# Interface mutations in a minibinder directed at a YceI-like protein

A phenylalanine in a loop of the target met three side chains from a single helix of the starting binder. The target was a lipid/polyisoprenoid-binding YceI-like domain-containing protein from Bacteroidota, and the binder was a 65-residue minibinder that engaged it through an N-terminal loop and two helices. All structures and binding effects described here were computed, and none was measured.

Target sequence: MTRFLKLSSFIVLAGFAFACGGPQGEKAQTGDAQEVSATTGDVTMTVATADSKVEWTGAKPTGQHNGTIGISEGSLMLTDGNIVGGKFTIDMNSIVDLDLTSAEDNGKLVGHLKSPDFFDAAKYPTAVFEITGATALSGNPDATHSVTGNLTMKDVTKSITFPAKVTIEGNKLKATTPEFLIDRTQWNVQYGSKTIFDNLKDKFINDEIALKIRLSAAM

Starting binder: GSSSSALYFDDDPEEERELFMEMQRQLMEQLRANEGGDGERAERILRLMRQRREAYMERMRERAQ

Computed backbone of the complex, before any changes:
Amino acid sequence: MTRFLKLSSFIVLAGFAFACGGPQGEKAQTGDAQEVSATTGDVTMTVATADSKVEWTGAKPTGQHNGTIGISEGSLMLTDGNIVGGKFTIDMNSIVDLDLTSAEDNGKLVGHLKSPDFFDAAKYPTAVFEITGATALSGNPDATHSVTGNLTMKDVTKSITFPAKVTIEGNKLKATTPEFLIDRTQWNVQYGSKTIFDNLKDKFINDEIALKIRLSAAM
Amino acid sequence: GSSSSALYFDDDPEEERELFMEMQRQLMEQLRANEGGDGERAERILRLMRQRREAYMERMRERAQ
Repeated sequence: MTRFLKLSSFIVLAGFAFACGGPQGEKAQTGDAQEVSATTGDVTMTVATADSKVEWTGAKPTGQHNGTIGISEGSLMLTDGNIVGGKFTIDMNSIVDLDLTSAEDNGKLVGHLKSPDFFDAAKYPTAVFEITGATALSGNPDATHSVTGNLTMKDVTKSITFPAKVTIEGNKLKATTPEFLIDRTQWNVQYGSKTIFDNLKDKFINDEIALKIRLSAAM
Repeated sequence: GSSSSALYFDDDPEEERELFMEMQRQLMEQLRANEGGDGERAERILRLMRQRREAYMERMRERAQ
């Protein structure tokens, strides 16, 4: 009886997470910037930018928006098939909203995201992710690696760790992630944050942004 | 529709002005509460107040066009 009730509590907790209207992914572990190895790989794979993107979802309790951000350049370094490094430049001026079909509403949201309230893209036109480590995972159907790297957005660098599914076929590499969450306030993206403000009613914006990465690269 | 209260801006200029003023009021209260305290915290609050004013003024200029 008691053990069954505890199992039922886990199920209820999972259901509660889906009921809140926020992003559903697992939170990426966030920490201080890590040292980047000067190690060069045997193989350098160049990002195919037209086939690569970051998908984002931002939310309030009452609704959400989603879109993409482009990767303008990047490379991944391998030694004996192992990821030993990589650096990716993200074009913050490439932010797109996909769910607002009104051009006026779409432009207002994208303009706000590029403004000093969010990413301040005029001052910080790029974000950079630089891999500091990648650990192979076994027994996980949704990921082959745990990837750690330094994410620089605006004037802040923090490490993030997230799962990724990496496949290498011949001279091509594809990487995808499940949905994962980052806390935007760690990079001073603080508009509407409950961490900063009190009692903004329905104008709060969730501190967590959901991301999914799709990356293609080739030798 | 637009009534879903998602992440996009308030379309009503008066609501946006009220939200801006309320956010600035709260930051000023935090600055006052930090008086004589942590200087690094005071700088963060002042920087955030500037960022918000810049973004608000930019949106007002866009509306004037």

Each mutant was made from the running best and compared with it. Mutations always refer to the binder.

1. E58T, in helix 2, was predicted to be neutral. The glutamate had only grazed target S115 and P116, which suggests that there was little to lose, although the mutant could not be placed reliably. The starting design remained the running best.

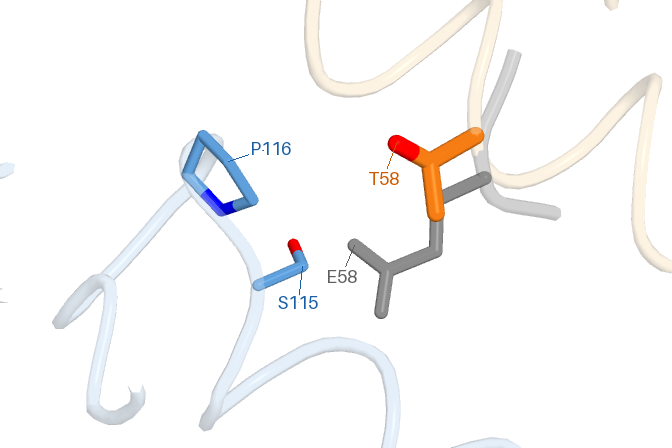
E58T beside target S115 and P116, with the old side chain in gray, the new one in orange and target residues in blue. Here and below, any dashes link polar atoms that lie close in one sampled model; only those that persist from model to model count as bonds in the text.

2. S5K ranked about the same and was not kept. This loop serine had hydrogen-bonded to target T62 through the backbone, as a lysine in principle also could, but the mutant's pose was uncertain.

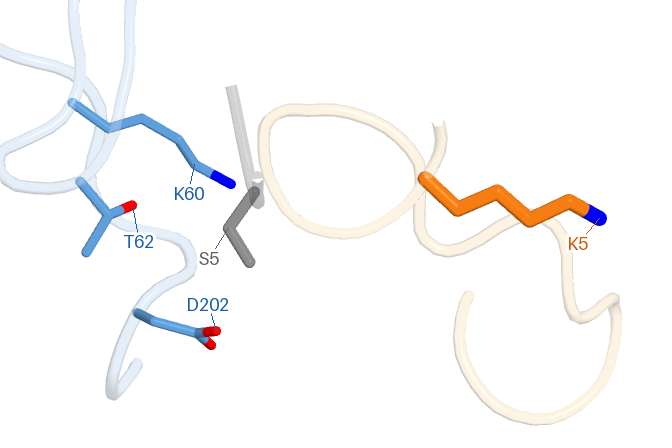
S5K laid onto the earlier pose, with target K60, T62 and D202.

3. The double mutant F9S/L27M was inferior by the score. Binder F9, in the loop, had rested against target K108, L109 and H112, and binder L27, in helix 1, against target F197. Serine removes an aromatic surface, while methionine replaces a branched side chain with a flexible one. No dependable pose emerged, and either mutation could have been responsible.

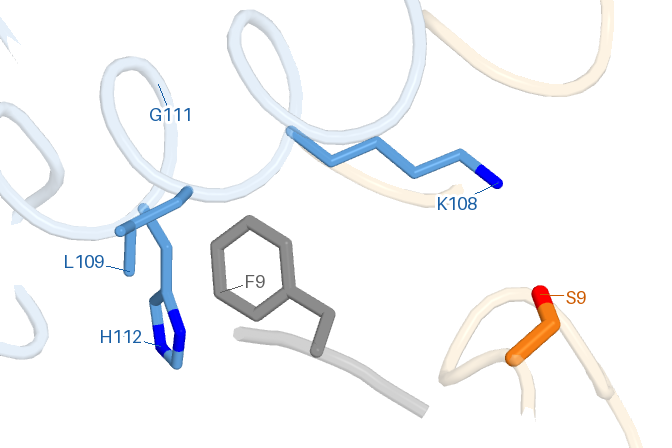
F9S superimposed on the earlier pose, near target K108, L109, G111 and H112.

4. Q51N ranked better and became the running best. In helix 2, the glutamine had only brushed target P116, D117 and K154, whereas asparagine packed against P116. The shorter amide may fit more closely beside the proline ring. Other shifts looked less favorable: binder Y8 and A55 lost their packing with target H65 and P116, respectively, and binder R59 left its salt bridge with target D117 to lie near the like-charged K108.

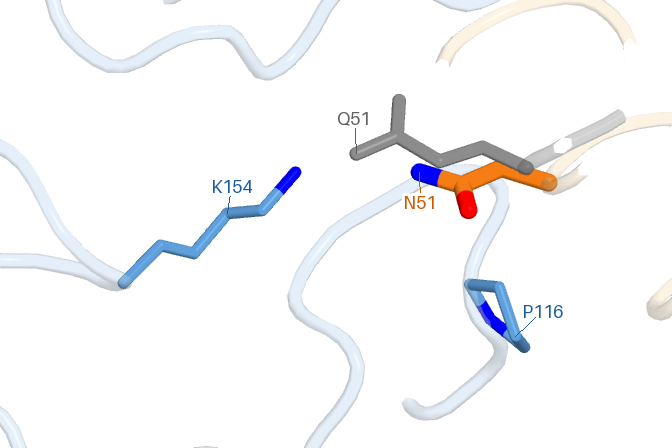
Q51N with target P116 and K154.

5. With L7F, the ranking hardly moved, and leucine was retained. The loop leucine had contacted target H65 and I205. Phenylalanine kept both and also reached L109, so the larger ring was accommodated without evident benefit.

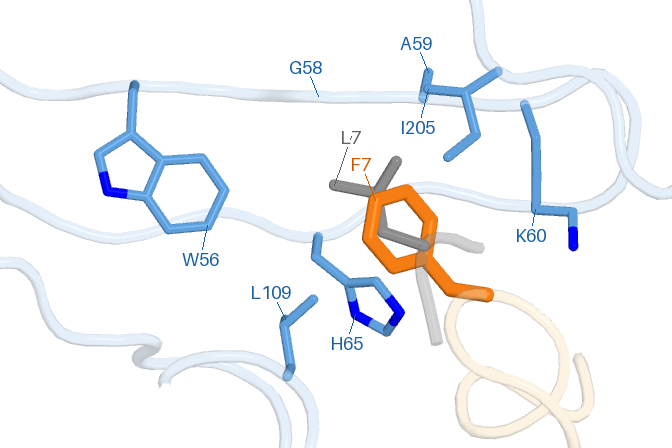
L7F among target residues including K60, H65, L109 and I205.

6. L19I was predicted to be strongly deleterious. The leucine, in helix 1, had lain against target K203, and the mutant could not be positioned with confidence. Isoleucine is the same size but branches closer to the backbone, which may have disturbed either the packing or the helix.

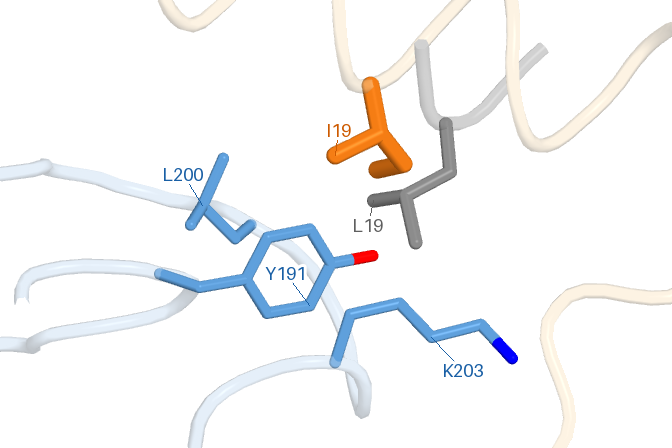
L19I with target Y191, L200 and K203.

7. S5W was level with the running best by the score and was set aside. Serine had made glancing contact with target K60 and T62, while tryptophan lay along G63, Q64 and H65. Covering more of this surface apparently added little.

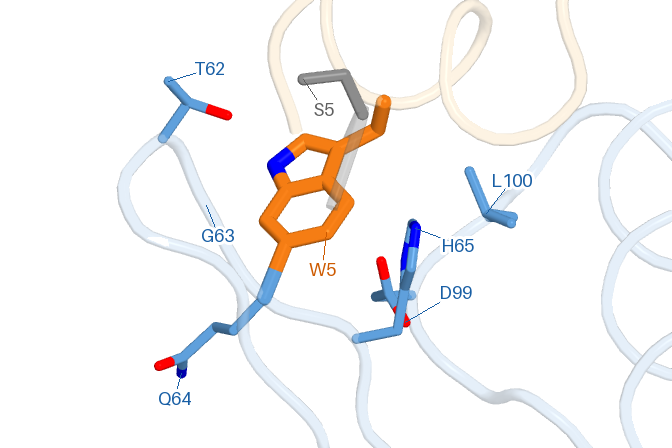
S5W near target T62, G63, Q64 and H65.

8. Together, F9H and L27M ranked far worse. In the running best, binder F9 had packed against target H112 and binder L27 against target F197; the mutant's binding mode was unresolved. Histidine retains a ring but is smaller and more polar than phenylalanine. Because L27M was again present, the loss could not be assigned to either position.

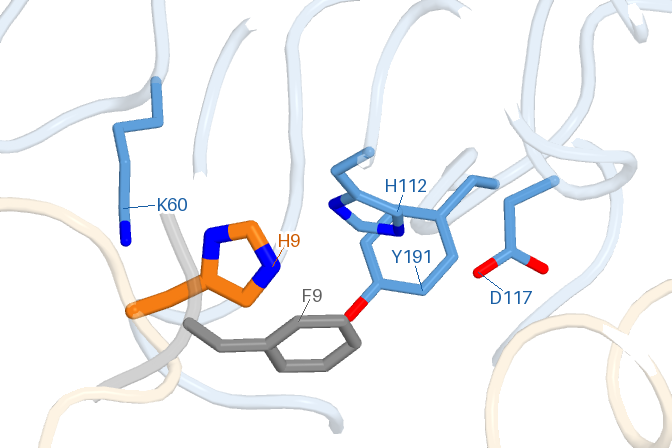
F9H laid onto the earlier pose, with target K60, H112, D117 and Y191.

9. The predicted effect of R59F, in helix 2, was neutral, and arginine stayed. The mutation removed a positive charge from the vicinity of target K108, but phenylalanine found no stable partner. Any repulsion it relieved was probably minor.

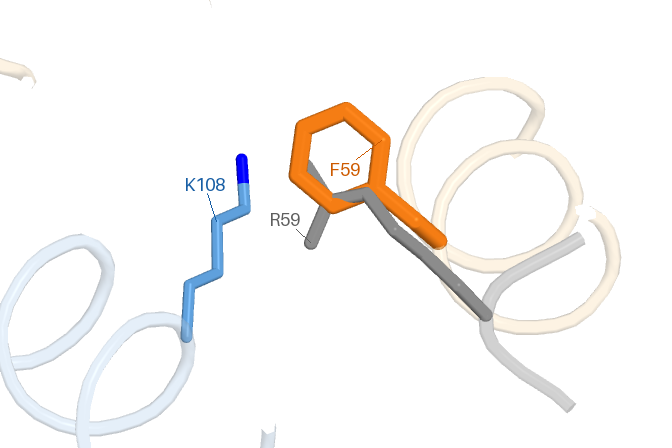
R59F with target K108.

10. L48M ranked alongside the running best and was not adopted. Both side chains reached from helix 2 to target Q190 and I196, consistent with a patch that accepts either of these similarly sized nonpolar residues.

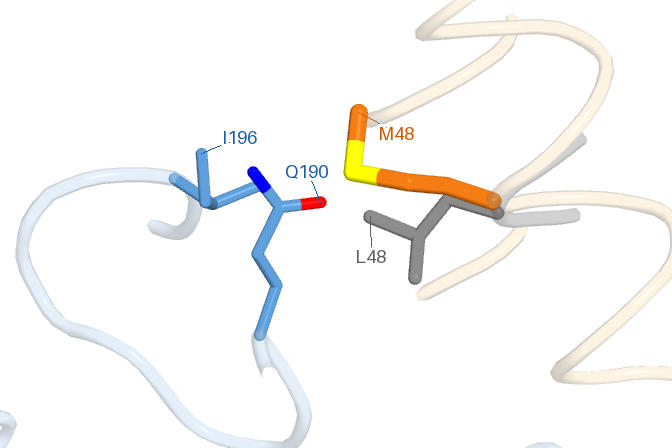
L48M beside target Q190 and I196.

11. E22M proved inferior by the score. The helix 1 glutamate had only skimmed target L200, and the mutant gave no trustworthy pose. The contacts did not explain this result.

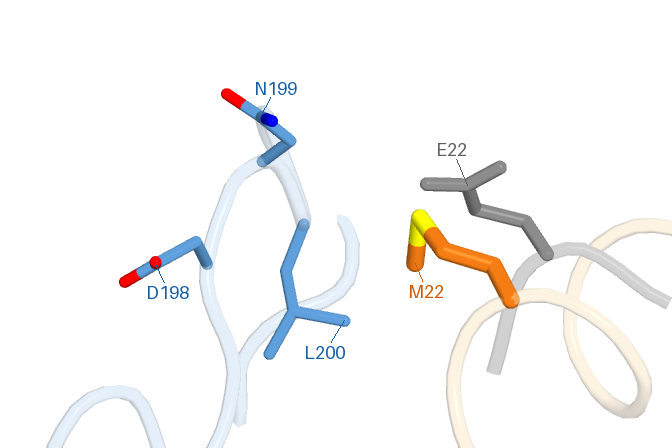
E22M with target D198, N199 and L200.

12. A6Q was predicted to be neutral and was not carried forward. The loop alanine had formed backbone hydrogen bonds to target K60 and H65 and packed against H65. Glutamine held no persistent contact, and binder F9 also lost its packing with target H112. Why these losses cost so little was unclear.

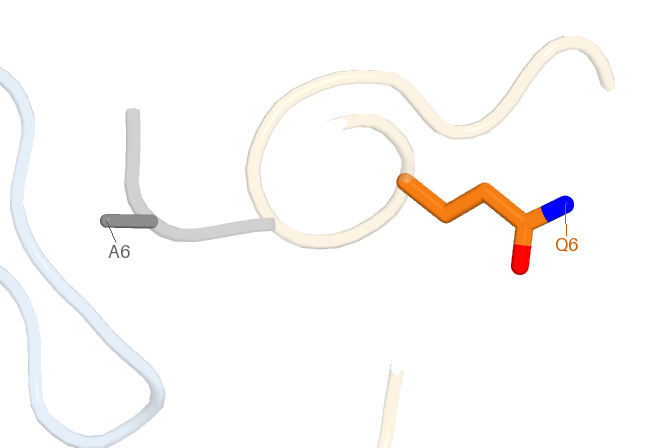
A6Q with the old binder laid onto the new pose and no target residue close enough to be drawn.

13. D10P ranked far better and became the running best. Aspartate had scarcely touched target K203, whereas proline packed against it. Elsewhere in the loop, binder L7 gained a backbone hydrogen bond to target K60 and packing with K108, and binder Y8 regained its packing with target H65. Binder R59 also no longer lay close to target K108. Proline restricts backbone rotation, so it may have held the loop in a shape that suited several contacts at once.

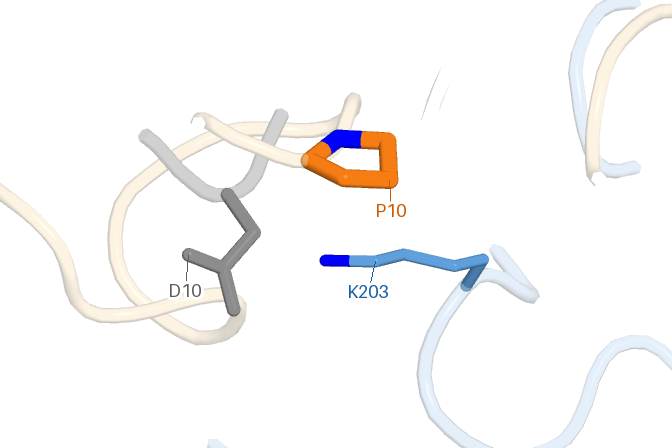
D10P beside target K203.

14. F9A was predicted to be deleterious. The phenyl ring had packed against target K108 and H112, while alanine made only marginal contact with H112 and Y191. Binder S5 also lost a backbone hydrogen bond to target K60, and binder P10 lost its packing with target K203. This single mutation isolated position 9 and suggested that the ring helps to seat the surrounding loop.

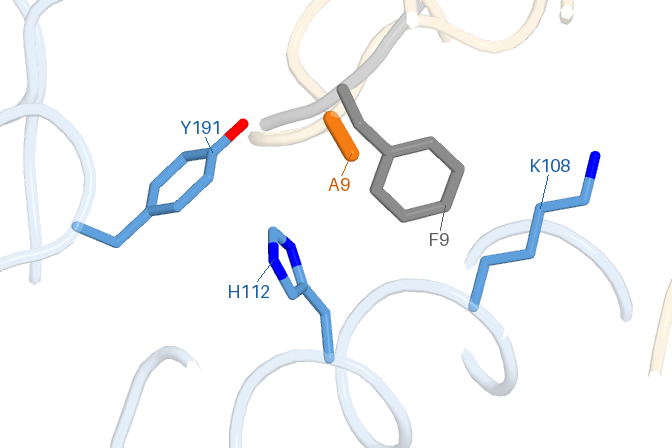
F9A with target K108, H112 and Y191.

15. Y8Q left the ranking essentially unchanged, and tyrosine was kept. The tyrosine had sat among target K60, H65, L109, F118, Y191 and I205. Glutamine preserved the packing with Y191 and I205 and the backbone hydrogen bond to Y191, and added packing and a hydrogen bond with H112. Binder A6 and L7 gained backbone hydrogen bonds to target K60 and K203, respectively, while binder S5 lost its bond to K60. New polar contacts may have offset the missing ring.

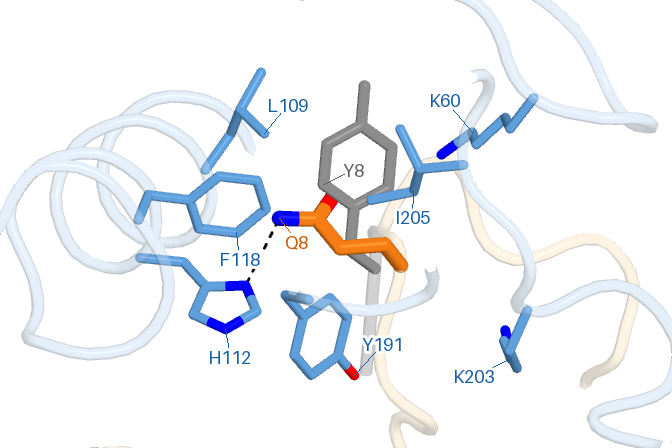
Y8Q among target residues including H112, F118, Y191 and I205.

16. The E16D/R52F mutant was superior by the score, and both mutations entered the running best. In helix 1, E16 had lacked a lasting contact, and D16 only grazed target Y191. In helix 2, R52 had formed a salt bridge with target D117 and leaned on Y191, whereas F52 packed against D117, Y191 and F197. Binder Y8 exchanged its backbone hydrogen bond to target Y191 for a hydrogen bond to the G58 backbone and gained packing with L113, while binder L19 reached target L200. A phenyl ring plausibly suits the two neighboring target aromatics, but neither mutation was tested alone.

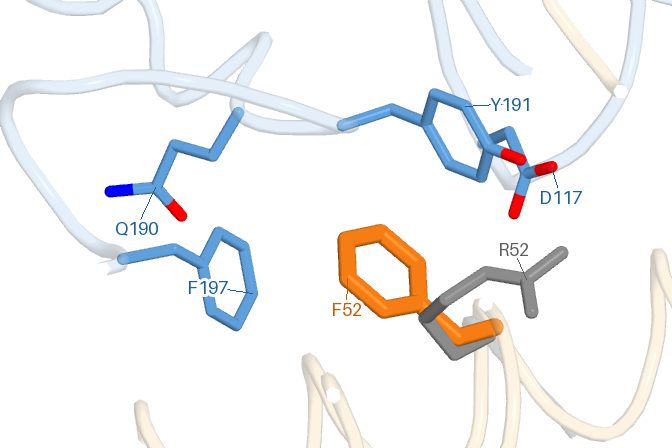
R52F with target D117, Q190, Y191 and F197.

17. L27F was markedly inferior by the score. Leucine had rested on target F197, and no reliable arrangement was found for the mutant. The larger, rigid ring may have crowded the place where helix 1 met the target loop.

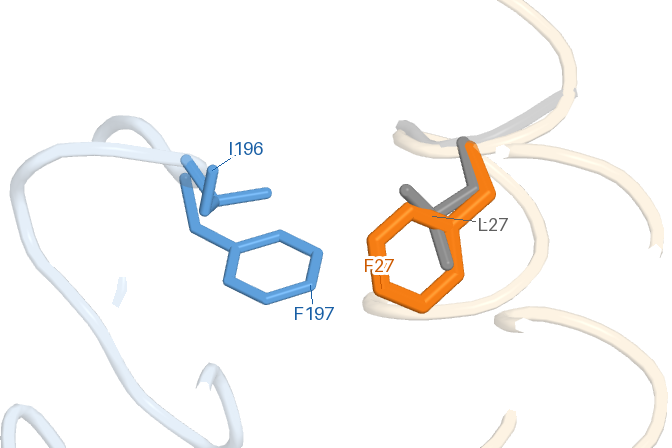
L27F superimposed on the earlier pose, beside target I196 and F197.

18. S5L ranked about equally and was not kept. Leucine packed against target T62, where serine had made only light contact with K60 and T62. As with lysine and tryptophan, the side chain at this loop position appeared to matter little.

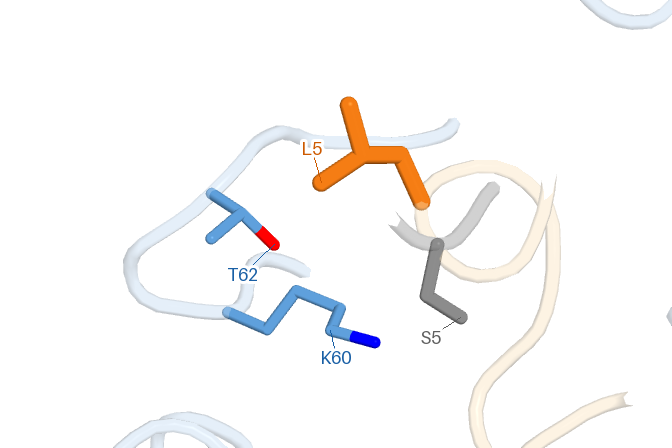
S5L with target K60 and T62.

The best design overall was mutant 16, which carried D10P, E16D, Q51N and R52F. It ranked far better than the starting binder, and its interface was predicted with confidence.

Final binder: GSSSSALYFPDDPEEDRELFMEMQRQLMEQLRANEGGDGERAERILRLMRNFREAYMERMRERAQ

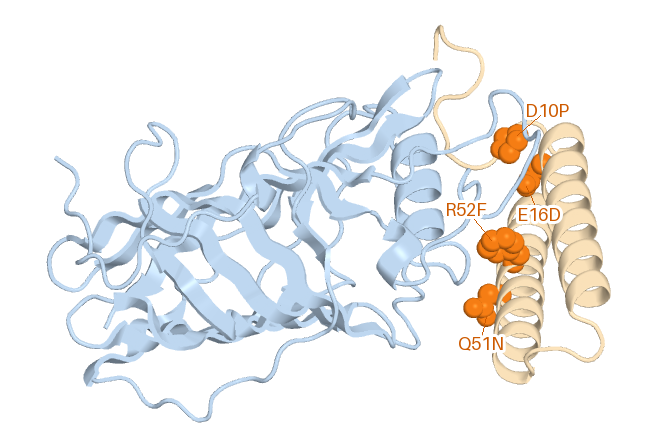
The whole final complex, with the target in pale blue, the binder in pale orange and the side chains that differ from the start as orange spheres.

The predictions favored closely fitted nonpolar side chains against the target loop bearing Y191, F197, L200 and K203. Binder L19, M23 and L27 supplied these from helix 1, and F52, favored in combination with D16, joined them from helix 2. Around this patch, binder Q26 and Q30 hydrogen-bonded to the target backbone at D198 and I196, although neither they nor M23 were varied. Beside target P116, asparagine was preferred to glutamine at binder position 51.

In the binder loop, the predictions favored proline at position 10 against target K203 and phenylalanine at position 9 against target H112. Binder D11 and R59 formed modelled salt bridges with target K108 and D117. Positions 5 to 8, 48, 58 and 59 tolerated the substitutions tried, and extra bulk at 5 or 7 brought no gain. The changes to avoid, by these predictions, were trimming F9 to alanine, pairing a polar residue there with L27M, moving the branch point of L19, enlarging L27 to phenylalanine and replacing E22 with methionine.